# Nanobody variants against a Pseudomonas STAS-like domain-containing protein

Target, a STAS-like domain-containing protein from Pseudomonas: MKPEKVFNVAEYTDTPIGRNSLDGPKNGADYRDNVVVPALVDYQTIKLDFSETIGTTPSFLEEIFGGIIRERILSPAELKRRVIVISKYESVKRNINKYIDEAAAKLN

Starting nanobody, numbered sequentially rather than by an antibody scheme: QLQLVESGGGLVQAGGSMRLSCAASRNIADDIMGWHRQAPGKQRELVAKIYYTETDYADSVKGRFTISRDNTKNTVYLQMNSLKVEDTAVYYCAAADIERDKAYWGQGTQVTVSS

Structure prediction before any mutation:
Amino acid sequence: MKPEKVFNVAEYTDTPIGRNSLDGPKNGADYRDNVVVPALVDYQTIKLDFSETIGTTPSFLEEIFGGIIRERILSPAELKRRVIVISKYESVKRNINKYIDEAAAKLN
Amino acid sequence: QLQLVESGGGLVQAGGSMRLSCAASRNIADDIMGWHRQAPGKQRELVAKIYYTETDYADSVKGRFTISRDNTKNTVYLQMNSLKVEDTAVYYCAAADIERDKAYWGQGTQVTVSS
Repeated sequence: MKPEKVFNVAEYTDTPIGRNSLDGPKNGADYRDNVVVPALVDYQTIKLDFSETIGTTPSFLEEIFGGIIRERILSPAELKRRVIVISKYESVKRNINKYIDEAAAKLN
Repeated sequence: QLQLVESGGGLVQAGGSMRLSCAASRNIADDIMGWHRQAPGKQRELVAKIYYTETDYADSVKGRFTISRDNTKNTVYLQMNSLKVEDTAVYYCAAADIERDKAYWGQGTQVTVSS
């Protein structure tokens, strides 16, 4: 397994803001299933770089991170360690931890 | 919905200046607004974005380009100074409506920088 890969999210979409197919063809569920989860097979750590996009939303991010927990693909600790978001905004990083923990709490 | 209409593009000499405008069909004060560009044969790239008072720029334009908005006119601007031939592209205005999870794009305006 390779140590790290950085994904430029803008290569997937300039506007990573929808949750699922109801919001358009480029959405959080699609990115999770076709980019993030396959990459976890090949890389110990992946970084998602949003700096070249217009921005992202709670819906896009929660579907990726919360979705990984709901599908039981990784534990919360593994997910926090292995999938990192590059953003200038500290609130984005805090919100991701919240999405992971809230999704894990609902598995009970 | 939101319609975005760019204007102000055209032909300019290298070293020159140009201002692009993007008129929005509704209030945009709470949206992330941005300018992207696409040169022939290249992938579309972010140039600048603004959200409330926060701005961000591509490294290739820092110090030369300035994004601003006038919320009373629902308009976003891109002031482009010290233009270079590599700035030649179609420039697109974009909006991200965070509340509705929707993105909107203008049709683009051509900027051509001649040496």

All structures and binding outcomes here are computed predictions, untested by experiment.

## Round 1: K49I and D101Y

Binder K49 in CDR2 hydrogen-bonds to the backbone of target T53 and rests against target I54. Binder D101 in CDR3 hydrogen-bonds to target T57 and S59. With K49I and D101Y, the nanobody is predicted to bind far less readily than the starting design, which remains the reference (the best design so far). No reliable pose emerges. Lost hydrogen bonds are a plausible cause, but neither mutation can be singled out.

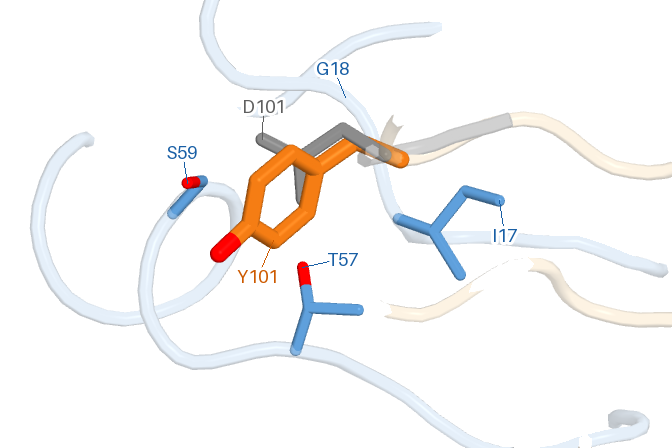
D101Y overlaid on the reference pose, with the old side chain gray, the new one orange, and target I17, G18, T57 and S59 blue. These views use one predicted model apiece and draw its polar contacts as dashes; the description keeps to bonds found in a majority of the models.

## Round 2: A96Y

Binder A96 in CDR3 sits against target I54. When A96Y is introduced into the reference, predicted binding is greatly weakened. The binder's placement becomes uncertain, perhaps because a rigid ring does not fit here.

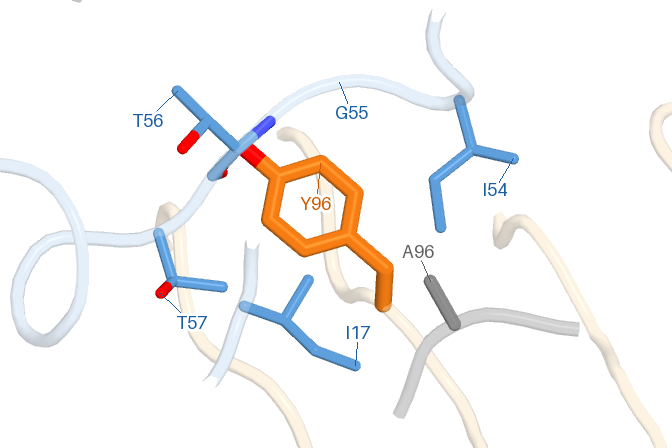
A96Y beside target I17 and I54 through T57.

## Round 3: A103D

Binder A103 in CDR3 lies against target T15. Under A103D, predicted affinity drops sharply. The complex has no dependable pose, and the cost of burying a charge at a close contact may be why.

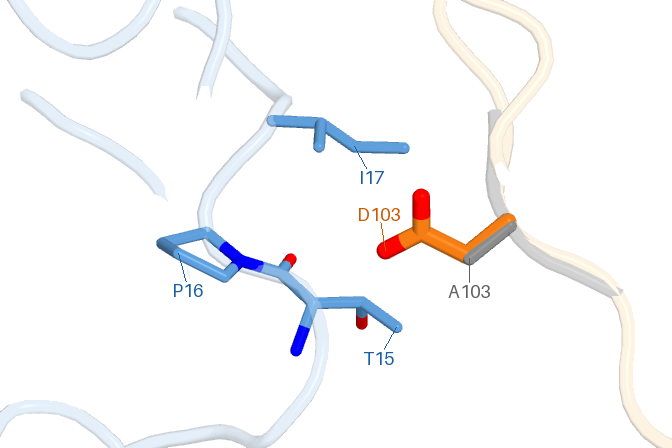
A103D overlaid on the reference pose, near target T15, P16 and I17.

## Round 4: E54D and A94V

Binder E54 in CDR2 only grazes target Y89, and binder A94 in CDR3 hardly reaches target I54. The predicted effect of E54D with A94V is an improvement in binding, and both enter the reference. Binder D54 hydrogen-bonds to target Y89, while V94 packs against target I54. A better-placed carboxylate, fuller hydrophobic packing or both could account for the gain.

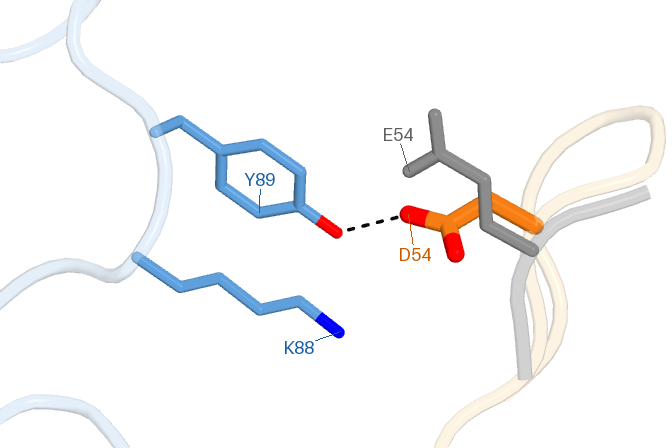
E54D beside target K88 and Y89.

## Round 5: V94W

Binder V94 contacts target I54. Carrying V94W, the nanobody is expected to bind far less readily. It cannot be placed with confidence, which suggests that a space suited to valine is too small for an indole.

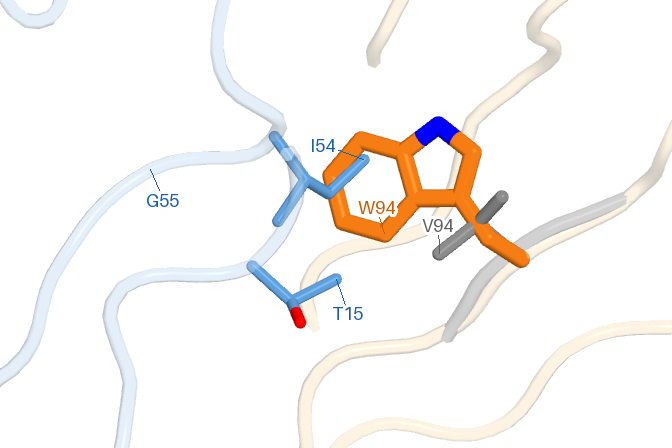
V94W overlaid on the reference pose, near target T15, I54 and G55.

## Round 6: A96F

Binder A96 still touches target I54. When A96F is introduced, modelled binding is much weaker. As with tyrosine, the pose is unreliable, pointing to the ring rather than the hydroxyl as the problem.

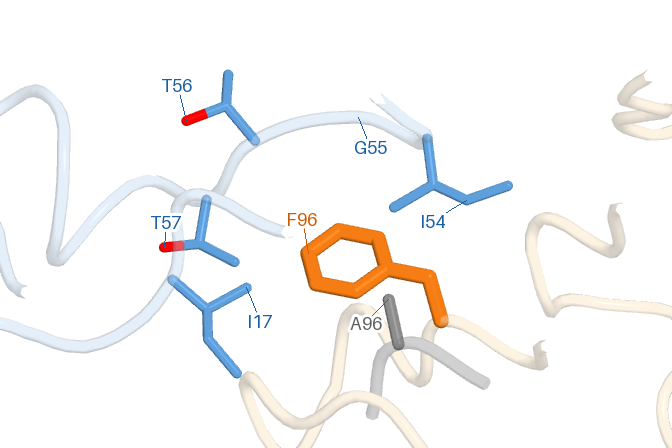
A96F beside target I17 and I54 through T57.

## Round 7: D101K

Binder D101 now hydrogen-bonds to the backbone of target G18 and R19 as well as to T57 and S59, despite the like charge of nearby target D23. Under D101K, predicted affinity falls steeply. The lysine touches target D23 and S59, but loses the hydrogen bonds and approaches positively charged R19. Accepting those bonds apparently matters more than complementing D23.

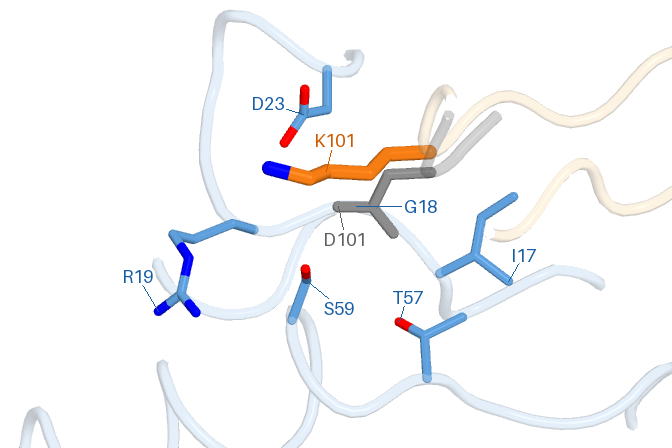
D101K among target G18, R19, D23, T57 and S59.

## Round 8: I32S

Binder I32 in CDR1 leans on target I54. Judged against the reference, I32S brings a large reduction in predicted binding. The serine hydrogen-bonds to the I54 backbone, and binder D54 gains packing against target Y89. Neither seems to repay the lost hydrophobic contact.

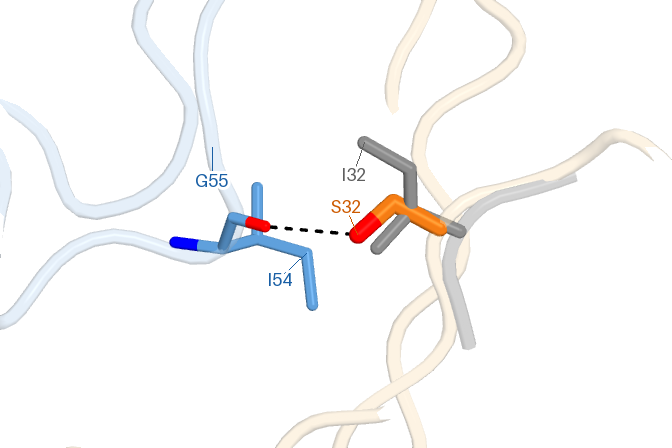
I32S beside target I54 and G55.

## Round 9: E99P

Binder E99 in CDR3 has no consistent contact with the target. With E99P, the nanobody is predicted to bind more readily, and this variant becomes the reference. Proline makes no lasting contact either, so contacts do not explain the gain. It may stiffen the loop in a useful shape.

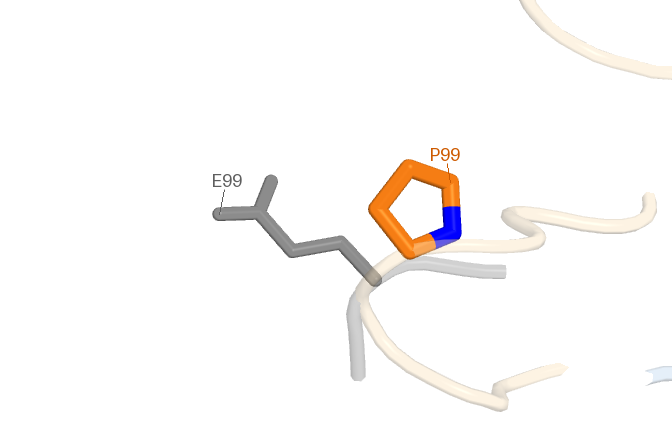
E99P, with no target residue near enough to be drawn.

## Round 10: K49Y

Binder K49 bonds to the backbone of target T53 and lies along target I54. When K49Y is introduced, predicted binding is severely weakened. No trustworthy pose results, possibly because tyrosine cannot reproduce the hydrogen bond made by the slender, flexible lysine.

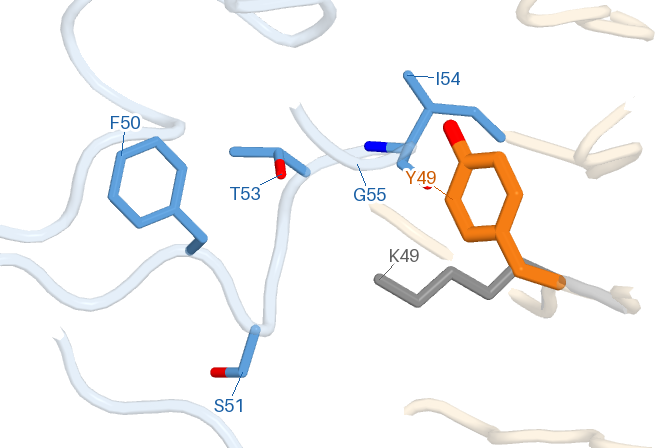
K49Y overlaid on the reference pose, near target F50, S51, T53 and I54.

## Round 11: G34Y and D54E

Binder G34 in CDR1 just brushes target I54. Binder D54 by now forms a salt bridge with target K88 alongside its hydrogen bond to Y89. Under G34Y and D54E, expected affinity goes far down. The pose is uncertain. Crowding by tyrosine is plausible, since the starting design docks with E54, but the two effects are not separated.

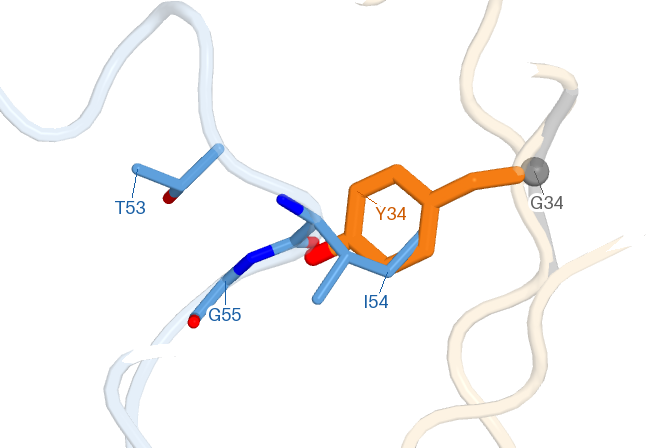
G34Y overlaid on the reference pose, near target T53, I54 and G55.

## Round 12: D54E and K102E

Binder D54 engages target K88 and Y89, while binder K102 in CDR3 skims target I17. The computed effect of D54E with K102E is a large loss of binding. Binder E54 scarcely reaches either partner, E102 stays marginal, and D101 loses its bond to the backbone of target G18. The longer acid may fit poorly, or the charge reversal may disturb CDR3.

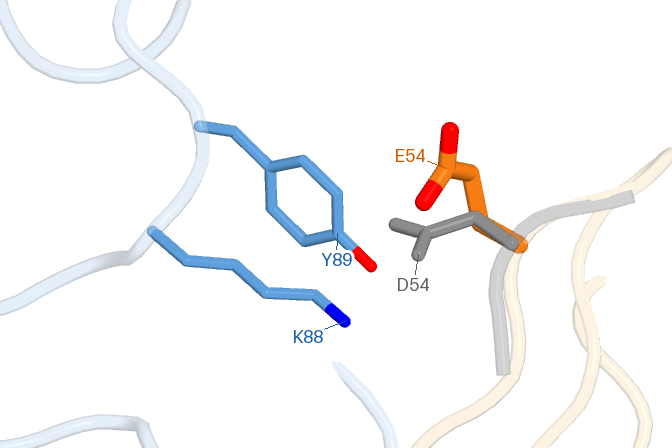
D54E beside target K88 and Y89.

## Round 13: T55W and K102F

Binder T55 in CDR2 and K102 make only glancing contact with target K88 and I17, respectively. With T55W and K102F, the nanobody is predicted to bind much less readily. It has no reliable pose, which the loss of such light contacts does not explain. Either aromatic group might distort its loop.

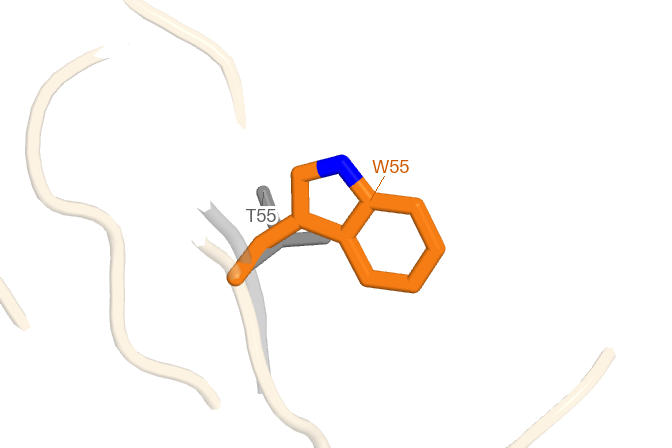
T55W overlaid on the reference pose, with no target residue near enough to be drawn.

## Round 14: D54T

Binder D54 pairs with target K88 and hydrogen-bonds to Y89. When D54T is introduced, modelled binding is greatly weakened. The binder's position is left in doubt. Threonine cannot form a salt bridge, so the negative charge probably matters in this reference.

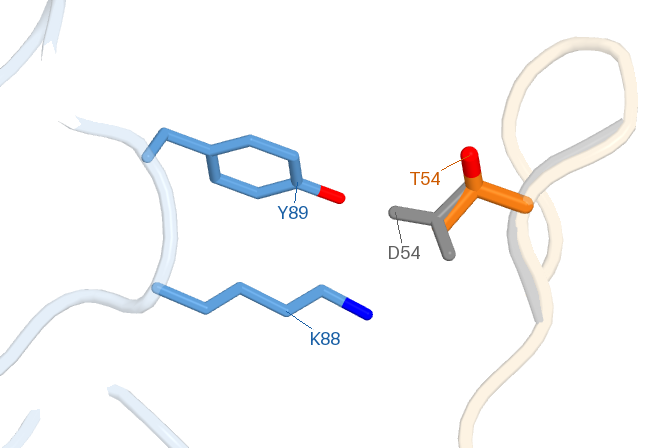
D54T overlaid on the reference pose, near target K88 and Y89.

## Round 15: A96L

Binder A96 touches only I54 on the target. Under A96L, predicted affinity goes up, and the mutation joins the reference. Leucine covers target I54, G55 and T56. Binder T55 also gains a backbone hydrogen bond with target K88, while binder D54 loses its bond to Y89. A branched aliphatic chain seems able to follow this surface where flat rings cannot.

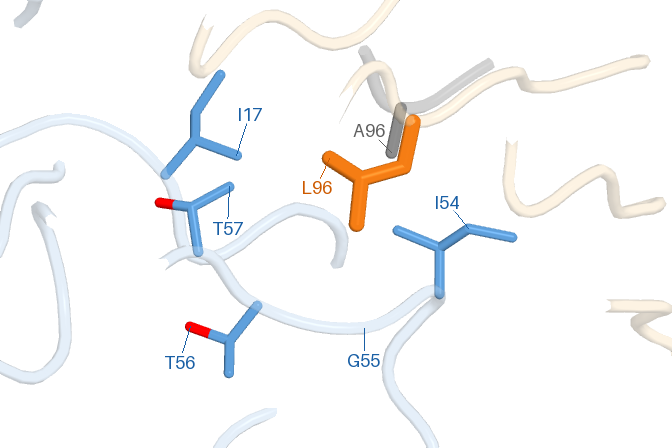
A96L beside target I17 and I54 through T57.

## Round 16: K49W

Binder K49 retains its contacts with target T53 and I54. The effect of K49W on predicted binding is a reduction. Tryptophan bonds to the backbone of target I54 and packs against I54, K88 and Y89, but the T53 bond disappears, as does the bond between binder T55 and target K88. The new contacts appear to compensate only in part.

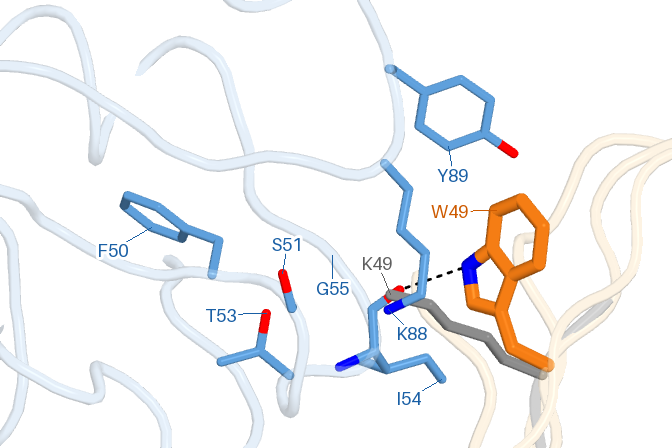
K49W among target T53, I54, K88 and Y89.

## Round 17: Y51I

Binder Y51 in CDR2 rests on target Y89. With Y51I, the nanobody is predicted to bind about as before, and the reference keeps tyrosine. Isoleucine hardly meets Y89, and binder D56 no longer packs against target K88, suggesting that these contacts contribute little.

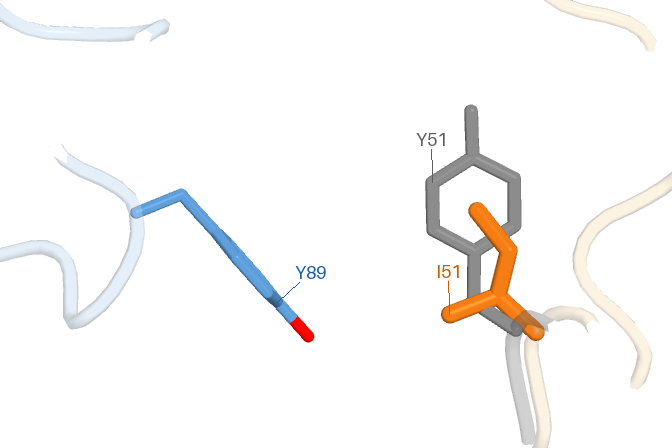
Y51I beside target Y89.

## The design with E54D, A94V, A96L and E99P

The best design of the series has a confidently modelled interface and is predicted to bind far better than the starting nanobody.

Final sequence: QLQLVESGGGLVQAGGSMRLSCAASRNIADDIMGWHRQAPGKQRELVAKIYYTDTDYADSVKGRFTISRDNTKNTVYLQMNSLKVEDTAVYYCVALDIPRDKAYWGQGTQVTVSS

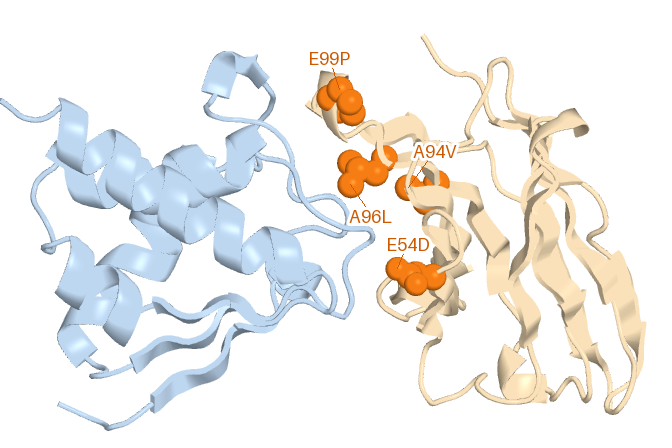
The final complex, with the target pale blue, the binder pale orange and side chains that differ from the start as orange spheres.

## What this target wants from a binder

The predictions favor aliphatic packing around target I54, supplied by binder I32, V94 and L96, although the gain with V94 is only seen alongside E54D.

They also favor particular polar groups on the binder: lysine at 49 for the backbone of target T53, and aspartate at 101 for target G18, T57 and S59. Aspartate appears preferred at binder position 54, near target K88 and Y89, though its bonds to them do not persist in the final model. Proline at binder position 99 helps without a steady contact, and position 51 tolerates isoleucine.

Binder A103 fares much better against target T15 than an acid does. Binder framework residues H36, R44 and W105 gather around target D14, with R44 forming a salt bridge, but no variant tests their importance.

The predictions disfavor aromatic side chains at binder positions 49, 94 and 96, serine at 32, threonine at 54, lysine at 101 and aspartate at 103.